# Tuning a minibinder against a plasmid stabilization system protein

The target was a plasmid stabilization system protein from Hyphomicrobiales.

Target sequence: MKLVFDDQALADIENIFRWISQDNAAAAKAVVDRLLGSIELLISFPLIGRVGRESGTFEWVVPRLPYIVVYEIHQHADQVLITAVFHGAQDRSRDTEDSE

Starting binder sequence: SRTARRLGFLAVRAQLAVAKQGGEPPSRETLERLLRRMRREREEIRREYAEYERRTAGARSAEARRERRAVSAFYRGGIADAEELIRLIEEMLQ

In silico complex, binder last:
Amino acid sequence: MKLVFDDQALADIENIFRWISQDNAAAAKAVVDRLLGSIELLISFPLIGRVGRESGTFEWVVPRLPYIVVYEIHQHADQVLITAVFHGAQDRSRDTEDSE
Amino acid sequence: SRTARRLGFLAVRAQLAVAKQGGEPPSRETLERLLRRMRREREEIRREYAEYERRTAGARSAEARRERRAVSAFYRGGIADAEELIRLIEEMLQ
């Protein structure tokens, strides 16, 4: 399978770099390198993620990073399409509202 | 491809940002190689944009105009990204 990035996913990754790089460019580079390296696992293990919020998508929490990768598996095209990358804190704000 | 180009620009931007924040600057030879590469990428985007404009010159519907605006913005954004990296590298070579 091949890995393809939607324009939104590329913008998300670029924005992650820019946001961290304001304070620490070395950390920003390390995060982006780890994120992209982890995303490559989806070529070999496309079912590692959970069924996503949007119909037809999967979501994968990147190990040791606070990012969630949203993707689609297009078997007929033999590709994994990365559609978005977002920070899990937006989901955690919903989790914080849950009573414990 | 378009994906490879954008990820490549990000890698160059990250390398330069590390150097600007106190990391060891790339060698002059590395900077000159990156500069040639960024200039080549800019010219390739300009060529692709000109070809797109030529291919779509006769399209006049509202939908066609909306598409042309979006595609034009995409090409101009890519050229601007390459030009920013070129400027940064040129500054480091001075």

None of these binders was made or assayed; every structure and outcome is a computed prediction.

## The two ends of helix 1

The first variant combined R13K, Q21Y and E44R. In the binder's helix 1, R13 lay against target F17, while Q21 hydrogen-bonded to the backbone of target S21 and A25. Binder E44, in helix 2, had no lasting target contact. The variant ranked far worse than the start and was discarded. It could not be placed reliably on the target, perhaps because tyrosine fitted poorly where glutamine had approached the backbone.

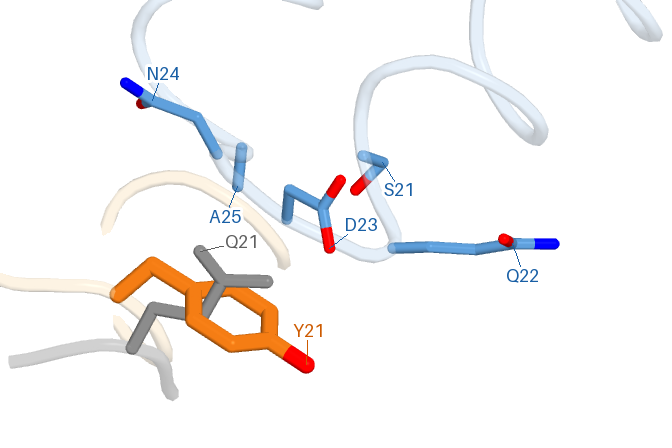
Q21Y overlaid on the earlier pose, with the old side chain gray, the new one orange and target S21 through A25 blue. The close-ups each come from a single predicted structure, whose polar contacts are dashed; the description keeps to bonds found in a majority of the models.

The next variant, also built from the start, joined Q21Y to T3L and A17K. Binder T3 rested on target F5, and A17 grazed target F17, S21 and A25. Predicted binding was greatly reduced, and no dependable complex emerged. The shared tyrosine was a suspect, although a long lysine at position 17 could also have crowded the interface.

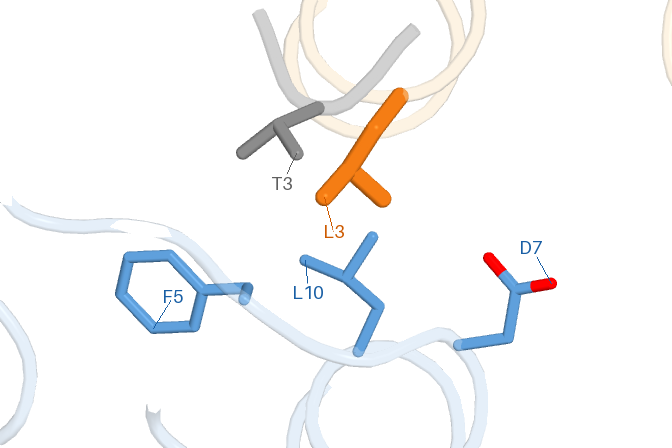
T3L overlaid on the earlier pose, near target F5, D7 and L10.

R2H, R6N and R13V replaced three arginines. Binder R2 formed a salt bridge with target D7, R6 paired with target D7 and E14, and R13 touched target F17. This set was predicted to be very harmful, so the start remained the best design so far. The binding mode became uncertain, plausibly because the target's acidic patch had lost its positive partners.

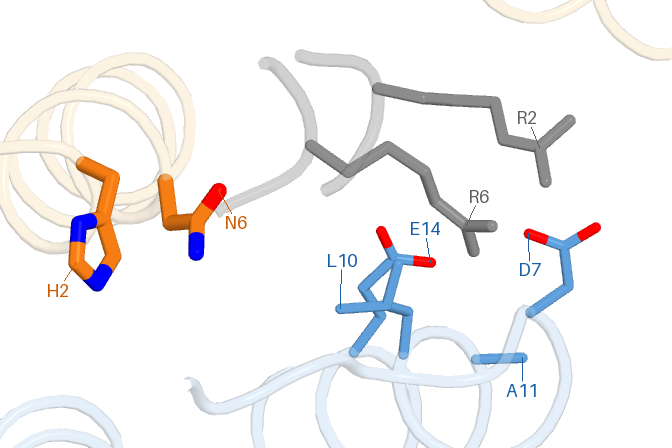
R6N and R2H on the earlier pose, beside target D7, L10 and E14.

Q21E, G22R and A70R altered the backbone-binding glutamine and two binder residues without stable target contacts, G22 in helix 1 and A70 in helix 3. The variant ranked better and became the best design so far, carrying all three substitutions forward.

The binder shifted on the target. Its E21 lay against target N24 and A25 and hydrogen-bonded to the backbone of A25 and A26. Binder R70 reached target D6, whereas R22 found no lasting partner. Binder A17 settled against target F17, and R13 gained a salt bridge with target E14 while approaching the like-charged target R18. The bridges from binder R2 to target D7 and binder R6 to target E14 were lost, as was binder L7's contact with target L10. A carboxylate suits the exposed backbone amides at the start of a helix, which may explain the gain, but no substitution was tried alone.

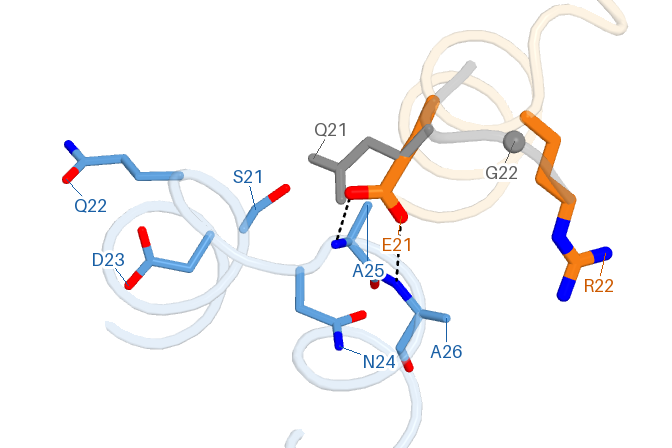
Q21E and G22R with target S21 through A26.

## The middle of helix 1 and neighboring helix 3

R6I, L10F and R70H came next. Binder R6 paired with target D7 and touched target L10, the binder's own L10 now met target V32, and R70 lay against target D6. Together they were predicted to diminish binding sharply. No clear placement remained; lost positive charge near the aspartates or an oversized ring at position 10 could have been responsible.

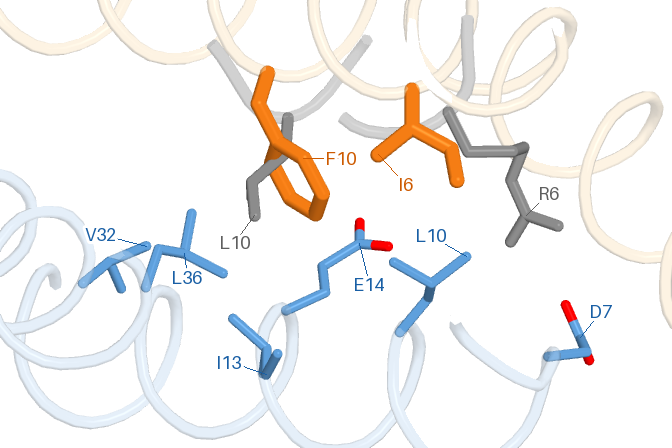
L10F and R6I on the earlier pose, with target D7, L10, V32 and L36.

L10K, R13L and A14R changed the center of the helix. Binder L10 touched target V32, R13 met target E14 and F17, and A14 sat against target F17 and K29. The result ranked far below the best design so far. Its position was unresolved, possibly because two long, charged side chains had entered a closely fitted, largely nonpolar patch.

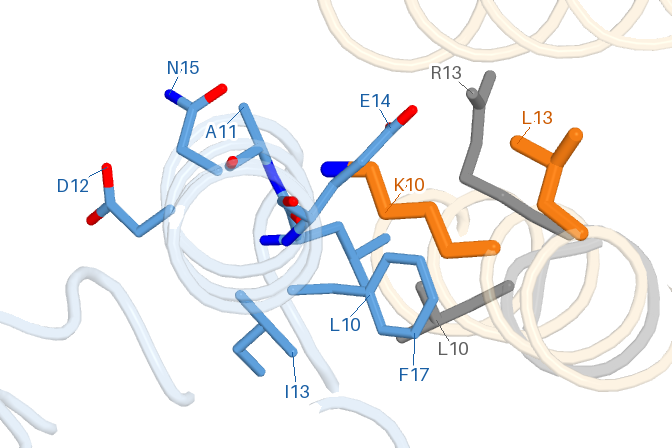
L10K and R13L on the earlier pose, near target L10, I13, E14 and F17.

Another variant carried A14W, V18E and F74Y. Binder A14 and V18 both touched target K29, with V18 also meeting target A25, while F74 in helix 3 covered target D6, D7 and L10. Predicted binding fell steeply, and the complex was poorly defined. Tryptophan may have been too large for alanine's space, though the other substitutions also added polar groups at packed positions.

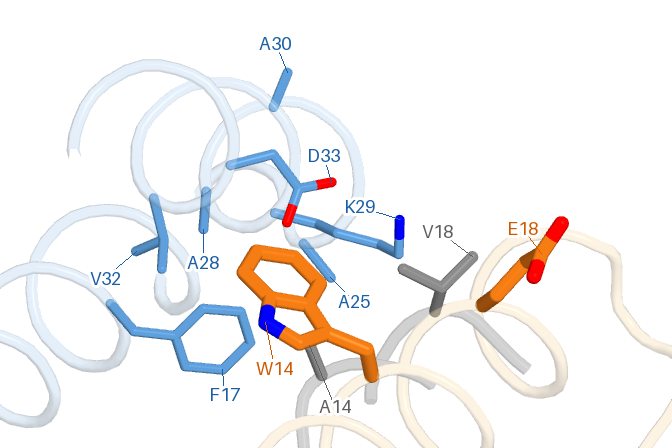
A14W and V18E on the earlier pose, beside target F17, A25 and K29.

R6W, R13W and D81H replaced the arginines paired with target D7 and E14, along with a helix 3 aspartate close to the negative charge of target E14. This variant ranked much worse and had no trustworthy placement. Any relief of charge repulsion was probably outweighed by exchanging salt bridges for bulky rings.

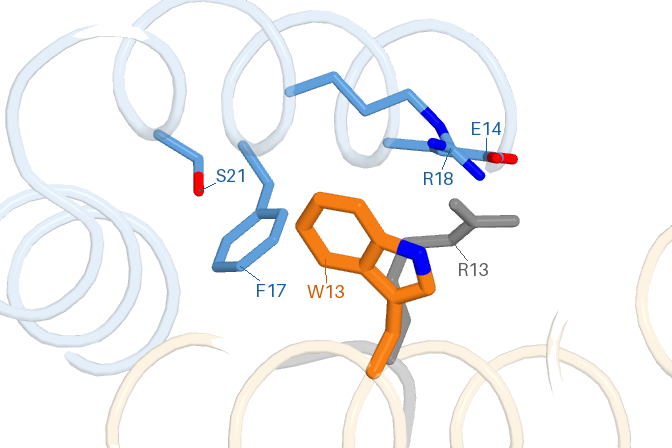
R13W with target E14, F17, R18 and S21.

L7A, A17T and E21K spanned helix 1. Binder L7 touched target L36, A17 met target F17, and E21 held the backbone of target A25 and A26. The combination was predicted to be highly harmful. No reliable structure showed why, but alanine would reach less far than leucine, and lysine's side chain could not accept hydrogen bonds as glutamate's did.

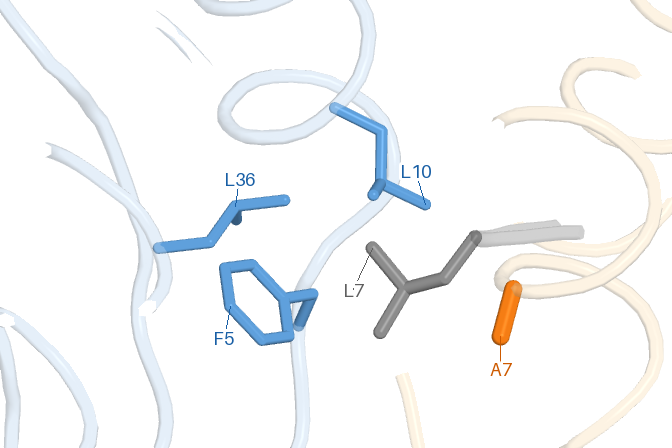
L7A on the earlier pose, near target F5, L10 and L36.

A14E, A17L and A73L enlarged three alanines. Binder A14 and A17 lay against target F17, and A73 only brushed target D7. Predicted binding was strongly reduced, leaving the binder's orientation in doubt. Small side chains at positions 14 and 17 may have been what let helix 1 sit close to the target's aromatic ring.

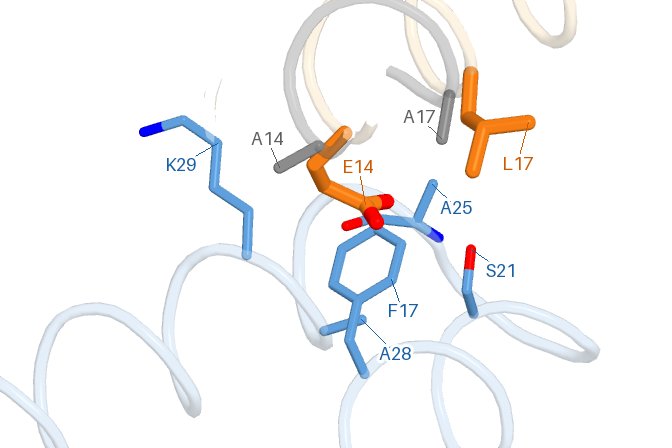
A14E and A17L on the earlier pose, with target F17, S21, A25 and K29.

## Contacts from target F5 to K29

In T3F, R13H and E21D, the original binder residues touched, respectively, target F5, target E14 and F17, and target N24 through A26. The variant ranked far worse, although its contacts could be modelled. Binder F3 spread over target V4, F5 and L10, L7 regained target F5 and L10, and R6 recovered its bridge to target E14.

However, binder H13 kept only target F17, and D21 touched target A25 without the backbone hydrogen bonds. Binder A17 and R70 also lost their contacts. Aspartate, one carbon shorter than glutamate, may have fallen short of the backbone, and extra packing at the other end apparently could not offset the combined losses.

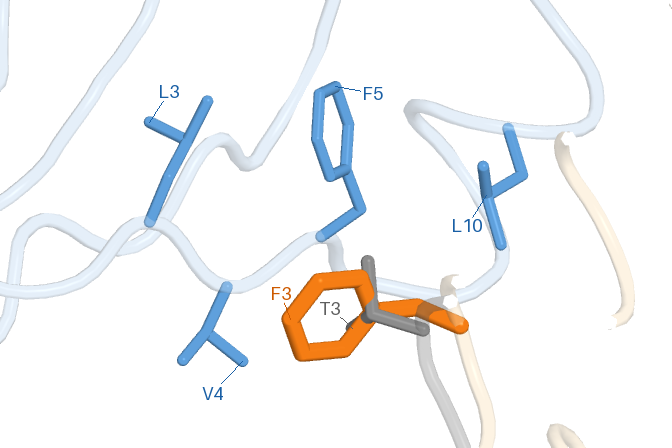
T3F with target L3, V4, F5 and L10.

R6E, A14L and D81L followed. Binder R6 bridged to target D7, A14 nestled against target F17 and K29, and D81 lay near target E14. These substitutions were predicted to diminish binding greatly, and no convincing arrangement was found. Glutamate facing target D7 would be expected to repel it, while leucine may have overfilled position 14.

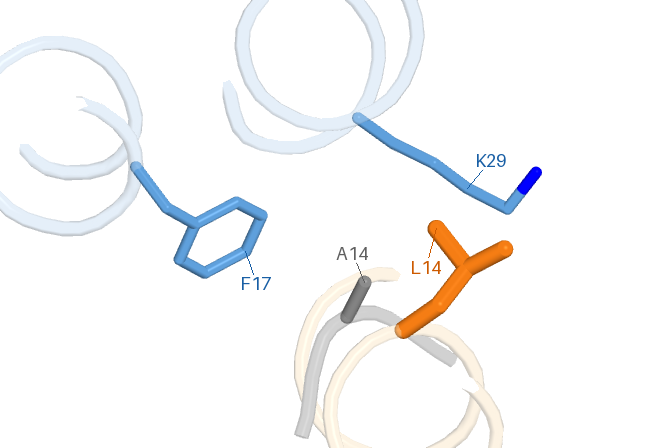
A14L on the earlier pose, beside target F17 and K29.

R6H, V18F and E21Y changed the partner of target D7, the valine against target A25 and K29, and the backbone-binding glutamate. The ranking was much worse, with the interface unresolved. This fitted the earlier suspicion about tyrosine at position 21, though a mostly neutral histidine at 6 or a large ring at 18 could equally have contributed.

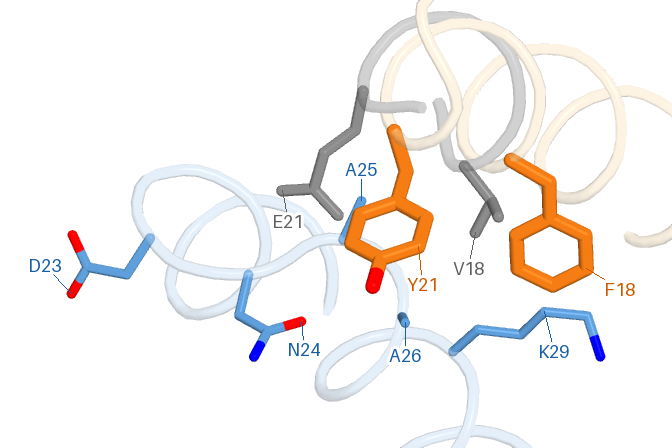
E21Y and V18F on the earlier pose, near target N24, A25, A26 and K29.

R13M, A17L and R70E replaced two binder residues touching target F17 and the arginine beside target D6. Predicted binding dropped far below that of the best design so far. The new contacts could not be established, but methionine could not have kept the bridge to target E14, leucine may have crowded target F17, and glutamate probably repelled target D6.

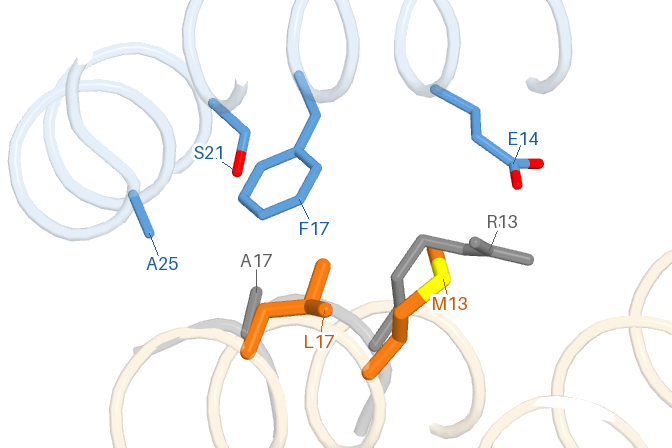
A17L and R13M on the earlier pose, with target E14, F17, S21 and A25.

## The rim of the interface

T30E and R46K in helix 2 were combined with A80R in helix 3. None of the original residues had a persistent target contact. Predicted binding improved, and all three were kept in the new best design so far. Binder R80 formed a salt bridge with target D7, and F74 gained contact with target F5. The added charge pair was the likeliest cause, since binder E30 and K46 did not engage the target, but their effects were not separated.

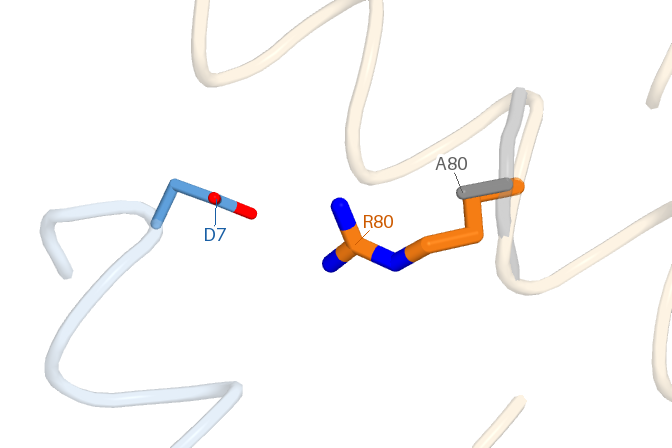
A80R with target D7.

On that background came T3F, E21S and R22F. Binder T3 touched target F5, E21 bonded to the backbone of target A25 and A26, and R22 skimmed target A26. The variant ranked far worse and lacked a well-defined binding mode. Serine, like aspartate, may have been too short at position 21, although both of those variants also contained T3F.

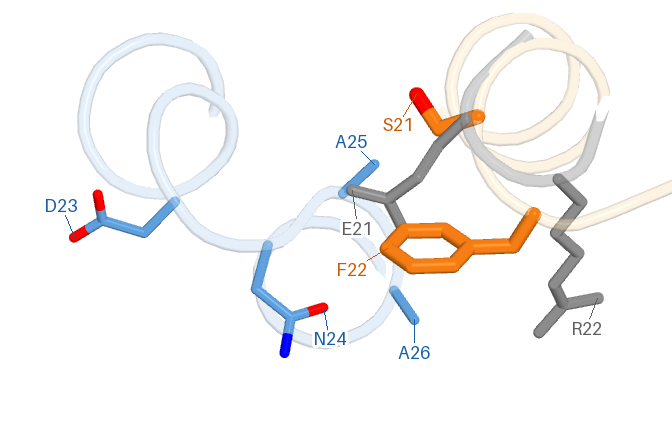
E21S and R22F on the earlier pose, beside target D23 through A26.

A17G, R22G and E84D each shortened a side chain. Binder A17 rested on target F17, R22 lightly touched target A26, and E84 in helix 3 formed a salt bridge with target R18. The set was predicted to be very harmful and was dropped. Its placement was uncertain; the glycines may have loosened helix 1, and aspartate may not have reached target R18.

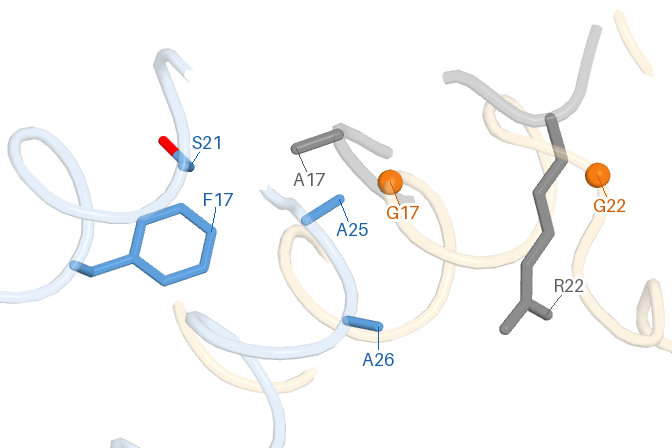
A17G and R22G on the earlier pose, near target F17, S21, A25 and A26.

## The whole interface

The best design overall carried Q21E, G22R, T30E, R46K, A70R and A80R. It ranked far better than the start, and its interface was predicted with confidence.

Final binder sequence: SRTARRLGFLAVRAQLAVAKERGEPPSREELERLLRRMRREREEIKREYAEYERRTAGARSAEARRERRRVSAFYRGGIRDAEELIRLIEEMLQ

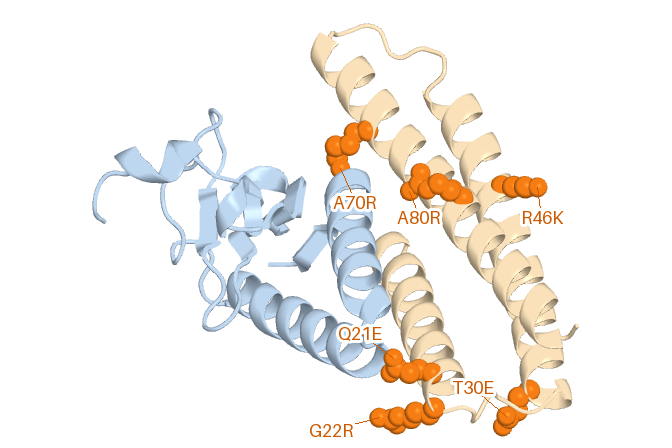
The final complex, with the target pale blue, the binder pale orange and side chains differing from the start as orange spheres.

Because substitutions always came in groups, the preferences at single positions remained inferences. Along binder helix 1, the predictions favored a compact, mostly nonpolar face: T3 against target F5, L7 against target L36, L10 against target E14 and V32, and V18 against target A25 and K29. Target F17 was met by binder R13 and the small alanines at 14 and 17, while glutamate at 21 reached the backbone of target A25 and A26. From helix 3, binder F74 covered target F5, D6, D7 and L10.

Around this core, the predictions favored complementary charges: binder R6 and R80 for target D7, R70 for target D6, and E84 for target R18. They disfavored combinations that removed the binder's arginines at 6, 13 or 70, added bulk or charge at 10, 14, 17 or 18, put glycine at 17, or replaced E21 with a shorter, aromatic or positive side chain.